Side-chain replacements in a minibinder against Flavobacterium TonB

The site on the energy transducer TonB from Flavobacterium posed a mixed chemical problem. A binder had to cover aromatic and aliphatic side chains, accommodate the arginines and lysines beside them, and meet the polar groups of an adjoining loop. All structures and binding effects described here were predicted from computer models of the interface, and none was measured.

Target sequence: MKIHTFLYFVFFLQFNCIAQVKTNQEYVTEFPPVSAADEMYNMSEIEVLPEFEGGIKAFYKYIANNYRYPNVESLKGRVYVEFVIEKDGSLADMKIIRDVGFGTGEEAIRVLQNCPKWKPGFFKGMPVRVRYTLPINISF

Starting binder, a helical protein of 91 residues: EELDFLEFIMEELAEVEEELEEDPDDEAARGFFFNLYGELMARPGEFEPEDVRKALKRIKSLLKKFSGEPNFKDLADSMIYQIDKAMEELQ

In silico complex, binder last:
């Protein structure tokens, strides 16, 4: 089984005395404690979304206003960067998932490194770490 | 030329659909799809019910189209159930 089936959000609500809940499949696997990454949630799994001041529309405007596009004619494509919105709203763990060359991924990281703190996301009344995937369209 | 929130969601869903058609295992596009799903599901009361219903129907369509693998069926079914429930509350 691949990792994407392991992250069923339906089981996310049932944290009991076992540190991690495996999928509802009948997997008979070792039950190692999952590391601190187990506190990581995606946007579909939480109760209160993390929020850039002014909402997602304001966030994409911040990106557009601060992103320096390469001076390369006819370059087109979509850059994807993944990052974590921490419990304090800071952005961390930035990873270039896909770029189109010419420093386009690195530029996204620079913009995110200078990004103001967000309001953190919440699950069950507690601030949680949230994984976020940012697309940046080149030449739009 | 600012797009309103729902126009933004619908345009980005179309882009994600194209990317997933090219590569159904595109994890970046799938991750962003979860972002769009979360943003819409968190705010169903902020928008006109008909517009939200349209966006939710589009997301449901994508879930059915790209979640045919056995490993994703349970997740897709759960998300579809939540979408159907949300659409009932819009009426």
């Amino acid at each position: 089984m691949k990792i994407h089936t392991f992250l069923y959000f339906v089981f996310f609500l049932q944290f009991n005395c076992i540190a991690q809940v495996k999928t509802n499949q009948e997997y008979v696997t070792e039950f190692p404690p999952v590391s601190a990454a187990d506190e990581m949630y995606n946007m579909s799994e939480i109760e209160v979304l993390p929020e850039f001041e002014g909402g997602i529309k304001a966030f994409y405007k911040y990106i557009a206003n601060n992103y320096r596009y390469p001076n390369v004619e006819s370059l087109k494509g979509r850059v994807y960067v993944e990052f974590v919105i921490e419990k304090d709203g800071s952005l961390a763990d930035m990873k270039i998932i896909r770029d189109v060359g010419f420093g386009t991924g690195e530029e996204a990281i620079r913009v995110l490194q200078n990004c103001p703190k967000w309001k953190p996301g919440f699950f069950k009344g507690m601030p949680v770490r949230v994984r976020y995937t940012l697309p940046i369209n080149i030449s739009f | 030329e600012e797009l309103d929130f729902l126009e933004f969601i619908m345009e980005e869903l179309a882009e994600v659909e194209e990317e997933l058609e090219e590569d159904p295992d595109d994890e970046a596009a799938r991750g962003f799809f979860f972002n769009l799903y979360g943003e819409l599901m968190a705010r169903p009361g902020e928008f006109e019910p008909e517009d939200v219903r349209k966006a939710l129907k589009r997301i449901k369509s994508l879930l059915k189209k790209f979640s045919g693998e056995p490993n994703f069926k349970d997740l897709a079914d759960s998300m579809i159930y939540q979408i159907d429930k949300a659409m009932e509350e819009l009426q």

Each round was made from, and compared with, the best design so far, called the reference. All replacements were in the binder.

1. Q82R replaced a helix 4 glutamine that had no stable contact with the target. The calculation favored it, and it entered the reference. The arginine formed a hydrogen bond to the backbone of target S44, probably because its greater length brought a donor within reach of the loop.

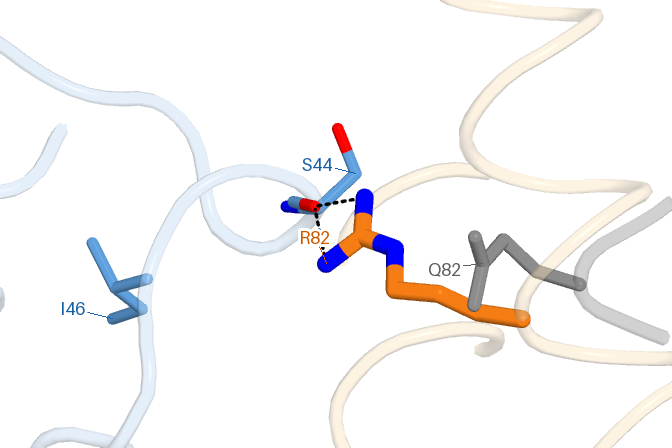
Q82R near target S44 and I46, with the old side chain gray, the new one orange and target residues blue. The close-ups each come from a single predicted structure, whose polar contacts are dashed; the discussion ignores those that don't recur across predictions.

2. E15T/F32L/N35T/E39H changed residues that lay against target R78 (E15), Y80, T133 and P135 (F32), M43, Y132 and the T133 backbone (N35), and L49 and I56 (E39). The result was a predicted gain, and all four were carried forward. H39 nestled among target M43, L49, I56 and Y132 and hydrogen-bonded to Y132, while the other three kept most of their contacts. A ring plausibly suited this largely nonpolar pocket better than a carboxylate, although its contribution was not isolated.

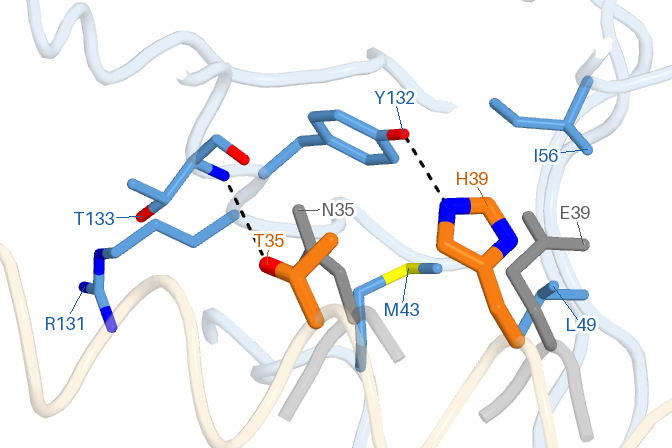
E39H and N35T with target M43, L49, I56, Y132 and T133.

3. E19R/L32P altered two neighbors of target Y80; E19 also formed a salt bridge with target R98. The pair was strongly disfavored by the calculation. R19 placed a positive charge beside R98, and the binder shifted. Charge repulsion and distortion of helix 2 by proline were both likely causes.

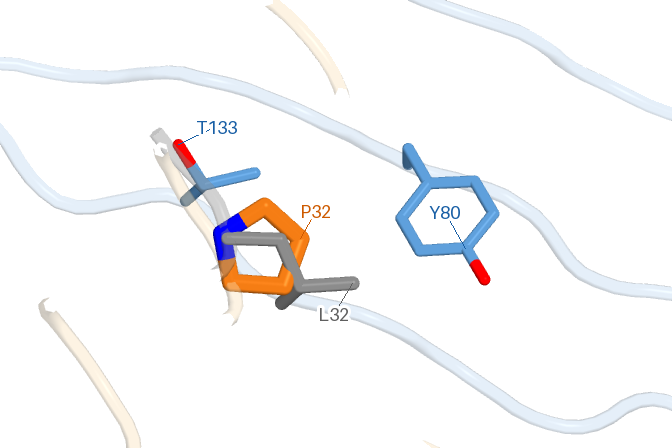
L32P near target Y80 and T133, with the old binder superimposed on the new pose.

4. In E12R/A28F, the glutamate had paired with target R78 and the alanine had rested on target Y80 and I97. A large loss was predicted. R12 sat close to the like-charged R78, and although F28 reached more of the target, the binder moved and its D26 lost a salt bridge to target R98. Repulsion, crowding or both may have been responsible.

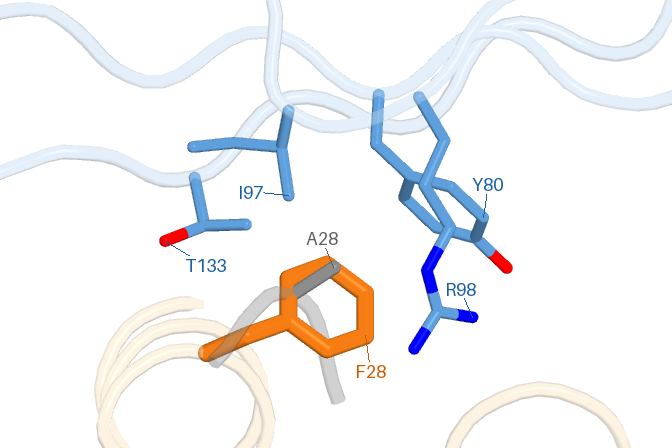
A28F with target Y80, I97, R98 and T133.

5. F5L/E27K/L32Q/H39S involved contacts with target I56 (F5), K95 (E27), Y80 and P135 (L32), and the Y132 pocket (H39). It was expected to hurt severely. In an altered pose, K27 had no salt bridge, and S39 only grazed target M43 and I56. Emptying the pocket was a plausible cause, but could not be separated from the other changes.

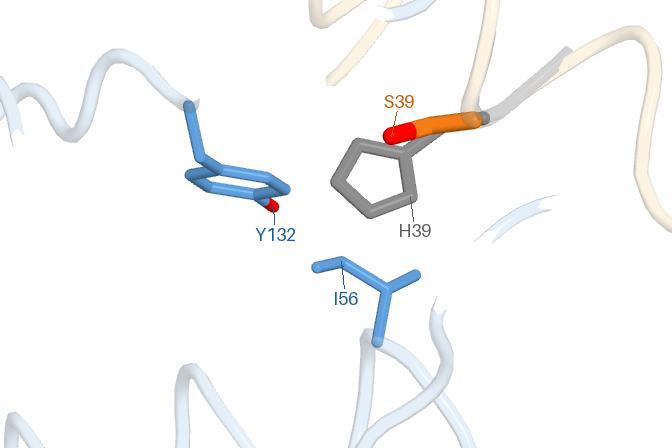
H39S near target I56 and Y132, with the old binder superimposed on the new pose.

6. F8Y/T35M/H39V replaced a ring lying on target Y60 and the residues hydrogen-bonded to target T133 and Y132. The predicted effect was strongly negative. Both hydrogen bonds disappeared, Y8 and V39 made only glancing contact, and the binder was displaced, suggesting that the lost interactions had helped to seat helix 2.

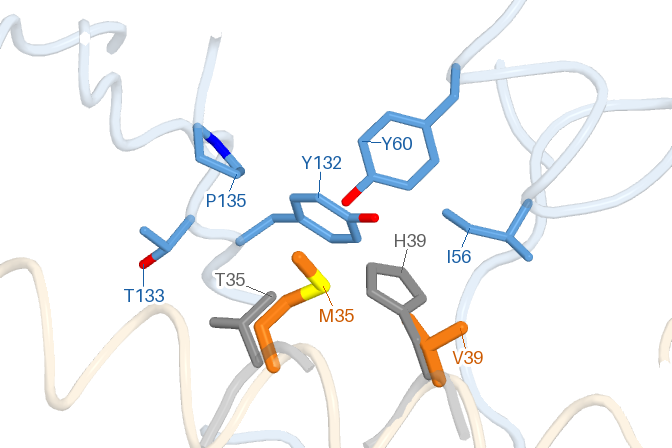
T35M and H39V near target I56, Y132 and T133, with the old binder overlaid on the new pose.

7. E12A/R43Q exchanged the salt-bridge partners of target R78 and E51, respectively. It was predicted to be harmful. A12 made no lasting contact, Q43 only brushed the target, and the pose changed. The charge pairs had probably helped to orient the binder.

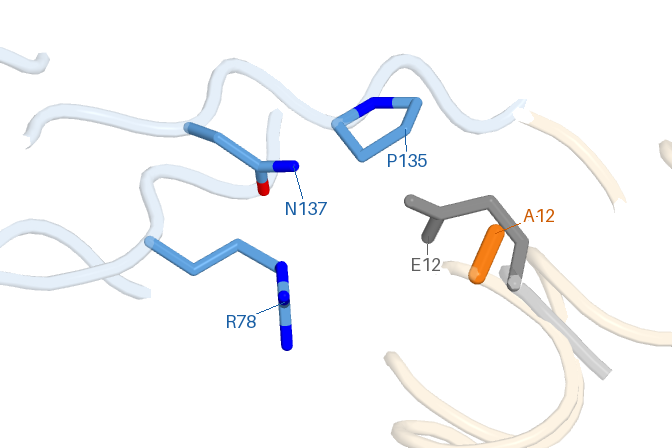
E12A with target R78, P135 and N137.

8. F8I/E27Y/A28E/A42Y changed residues touching target Y60 (F8), K95 (E27), Y80 and I97 (A28), and L49 (A42). The calculation disfavored it heavily. The tyrosines made new hydrogen bonds to target R131 and the I46 backbone, but the shifted binder lost the contact at position 8, the E19 hydrogen bond to target Y80 and the D26 bridge to target R98. These losses apparently outweighed the additions.

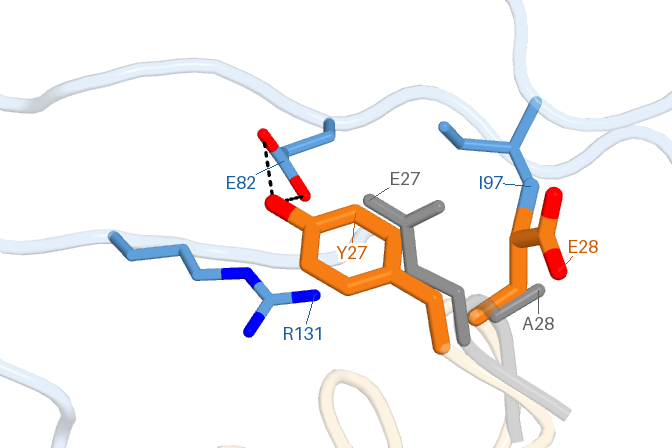
E27Y and A28E near target E82, I97 and R131, with the old binder overlaid on the new pose.

9. Y37N/H39Y/L75Y replaced residues resting against target S44, the Y132 pocket and E45, respectively. The outcome was a predicted loss. Y39 reproduced the histidine's contacts, but the binder moved, N37 and Y75 scarcely reached target S44, and binder F34 and M79 came away from it. Looser packing on this loop seemed the likeliest explanation.

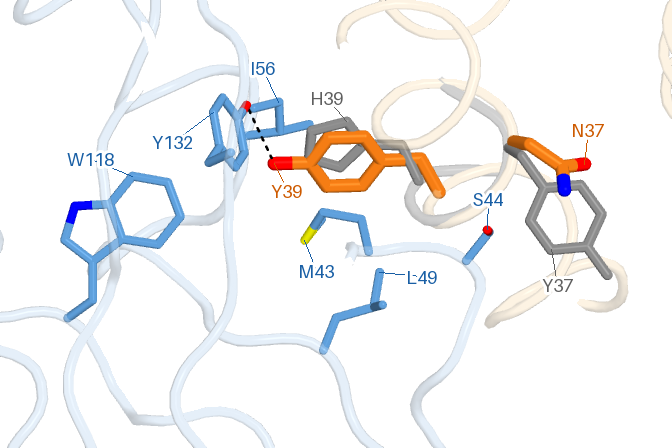
H39Y and Y37N with target M43, S44, L49, I56 and Y132.

10. F34I/M87I changed a phenylalanine lying on target N42 and S44 and a methionine without persistent target contact. The pair was predicted to be helpful and joined the reference. I34 settled against target N42 and M43, I87 stayed off the target, and binder E19 gained a salt bridge to target R78. The smaller, branched residue at 34 may have fitted the loop better, although an effect of I87 could not be excluded.

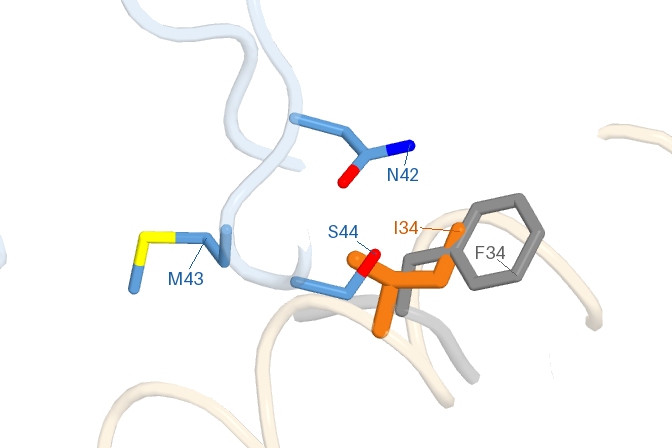
F34I with target N42, M43 and S44.

11. F8W/E19I/A42I/R43Y affected packing against target Y60 (F8) and L49 (A42), and salt bridges to target R78 and R98 (E19) and E51 (R43). The predicted effect was negative. W8 and I42 kept their partners and Y43 lay against target E51, G55 and I56, but the bridges were gone and the pose moved. Added nonpolar surface apparently did not compensate for the charge pairs.

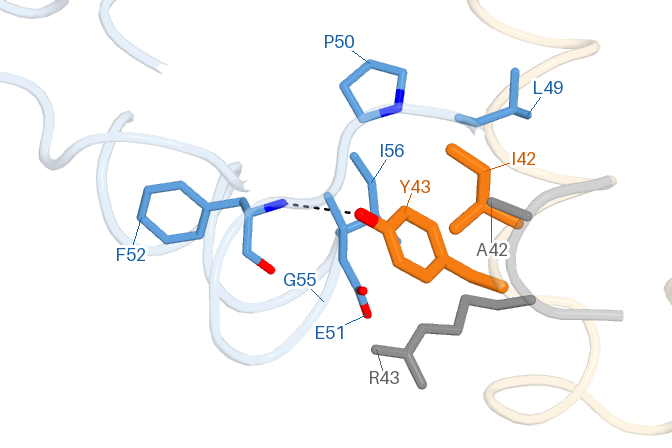
R43Y and A42I with target L49, E51, G55 and I56.

12. In L3Q/L32A/T35V/G38A, L32 had covered target Y80 and P135, T35 had bonded to the target T133 backbone, and L3 and G38 had made marginal contacts. The set was expected to hurt. V35 and A38 both packed against target M43, but the T133 hydrogen bond was lost. Valine resembles threonine without its hydroxyl, which offered one explanation; the smaller side chain at 32 offered another.

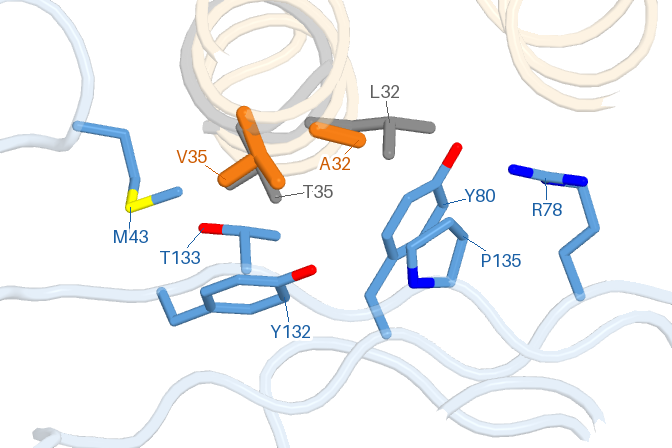
T35V and L32A with target M43, Y80, Y132, T133 and P135.

13. A28G removed a methyl group that sat on target Y80 and I97. It was predicted to be essentially neutral, and the reference kept A28. Glycine only skimmed these residues, and binder E19 lost its bridge to target R78, suggesting that neither interaction was decisive.

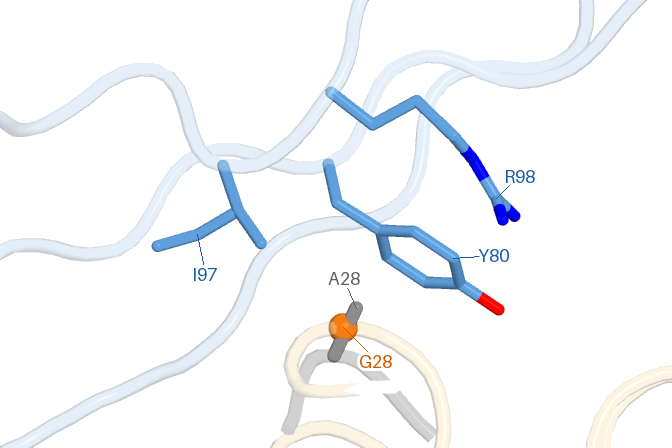
A28G with target Y80, I97 and R98.

14. F8I/E19D changed the ring on target Y60 and the glutamate that engaged target R78, Y80 and R98. The calculation disfavored it. I8 touched target I56, K57 and Y60, while D19 kept the Y80 hydrogen bond and R98 bridge but lost the Y80 packing and R78 bridge. The acid's shorter reach or the missing aromatic ring could have accounted for the result.

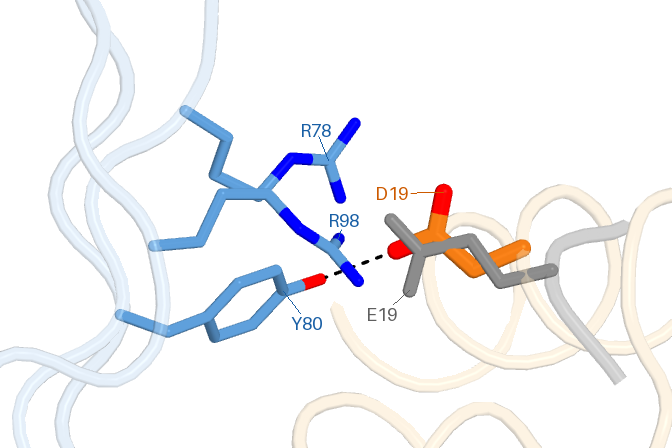
E19D with target R78, Y80 and R98.

15. Y37N/M41I/K54E/L75V replaced a tyrosine lying against target S44 and three residues with little or no target contact. The predicted loss was large. N37 hardly reached S44, and the other three made no stable contact. Reduced coverage of the loop may have contributed, but the contacts did not explain the size of the effect.

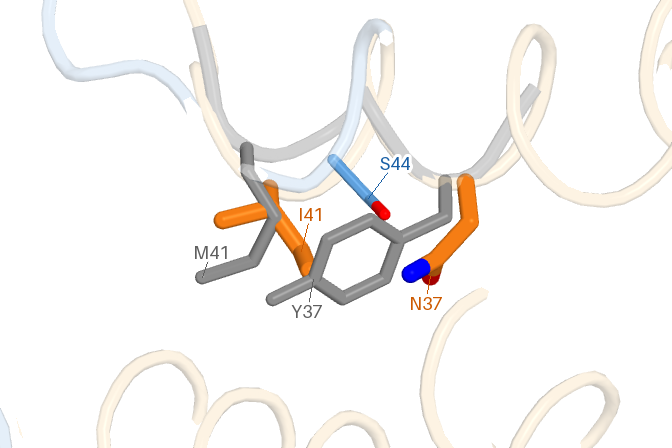
Y37N and M41I near target S44, with the old binder superimposed on the new pose.

16. F5M/E19D/Y37W/L75G altered contacts with target I56 and K57 (F5), R78, Y80 and R98 (E19), and S44 (Y37 and, faintly, L75). It was predicted to be harmful. M5 and W37 touched more of the target, but D19 kept only a slight contact with target R98, and binder R82 lost its hydrogen bond to S44. The polar losses probably mattered more than the extra packing, and glycine may have destabilized helix 4.

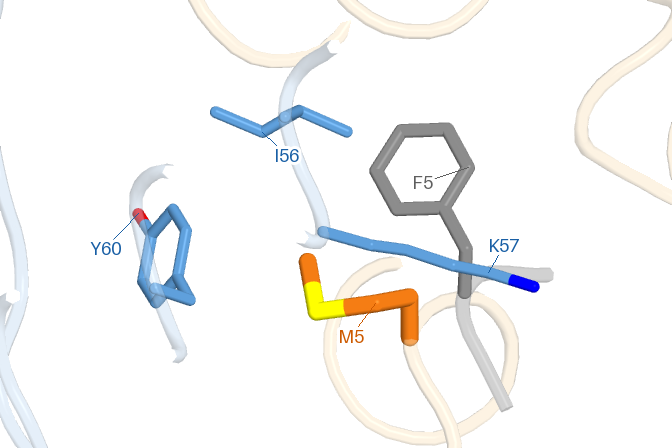
F5M with target I56, K57 and Y60.

17. F5H/Y37G replaced one ring on target I56 and K57 and another on target S44. The pair was expected to hurt greatly. In a shifted pose, H5 retained only K57 and G37 had no stable partner. Loss of packing at two separate parts of the site was the likely reason.

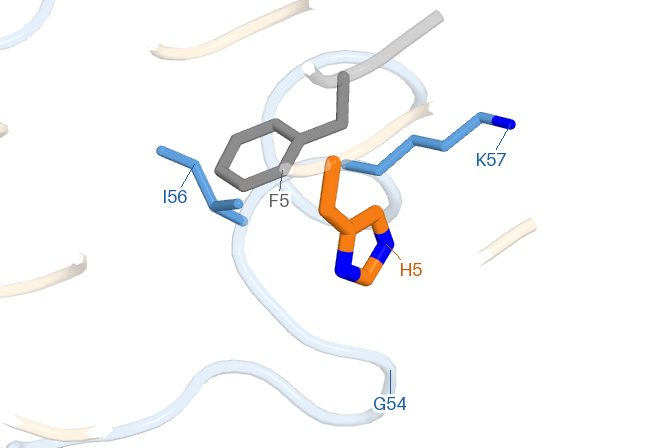
F5H with target G54, I56 and K57.

18. D4T/Y37H/I59M changed the tyrosine on target S44 and two residues without regular target contact. The predicted effect was positive, and all three were adopted. H37 kept the packing on S44 and added a hydrogen bond, the backbone of binder I34 also bonded to S44, and binder F8 reached target I56, although a few contacts elsewhere lapsed. A compact polar ring plausibly suited the serine, but indirect effects of T4 and M59, still off the target, remained possible.

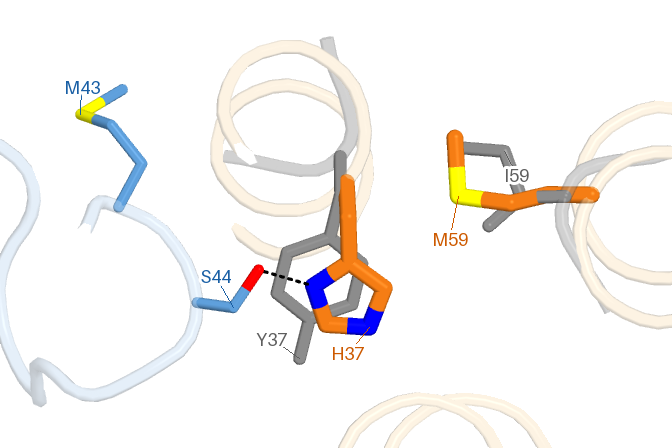
Y37H and I59M, shown with target M43 and S44.

The design from round 18 was the best overall, with a large predicted gain over the start. It carried D4T/E15T/F32L/F34I/N35T/Y37H/E39H/I59M/Q82R/M87I.

Final sequence: EELTFLEFIMEELATVEEELEEDPDDEAARGLFITLHGHLMARPGEFEPEDVRKALKRMKSLLKKFSGEPNFKDLADSMIYRIDKAIEELQ

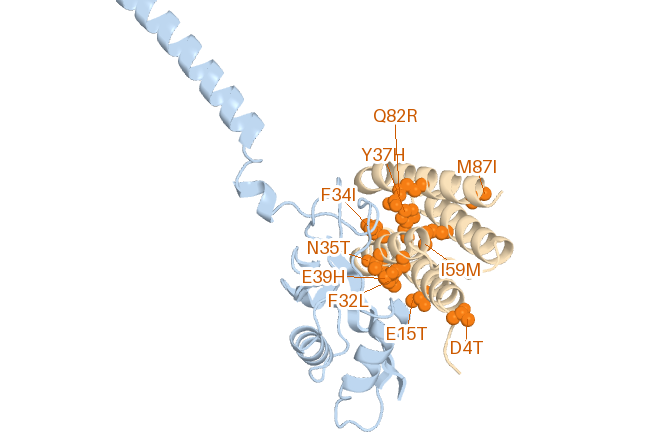
The final complex, with the target pale blue, the binder pale orange and side chains that differ from the start as orange spheres.

Most replacements were tested in groups, so the preferences at single positions were largely inferred. At the center of the interface, the predictions favored helix 2 residues that combined packing with a hydrogen bond: histidine at 39 in the pocket of target M43, L49, I56 and Y132, threonine at 35 against the target T133 backbone, and histidine at 37 on target S44, supported by arginine at 82. Around these, they favored phenylalanines at 5 and 8 over target I56 and Y60, medium-sized aliphatic residues at 32 and 34, and a small residue at 28. Target R78 and R98 were best met by glutamates at binder positions 12 and 19 and aspartate at 26. The calculation disfavored designs with positive charge facing those arginines, a shorter or nonpolar residue at 19, bulk at 28, proline in helix 2, a nonpolar residue at 35, or small side chains at 37 and 39.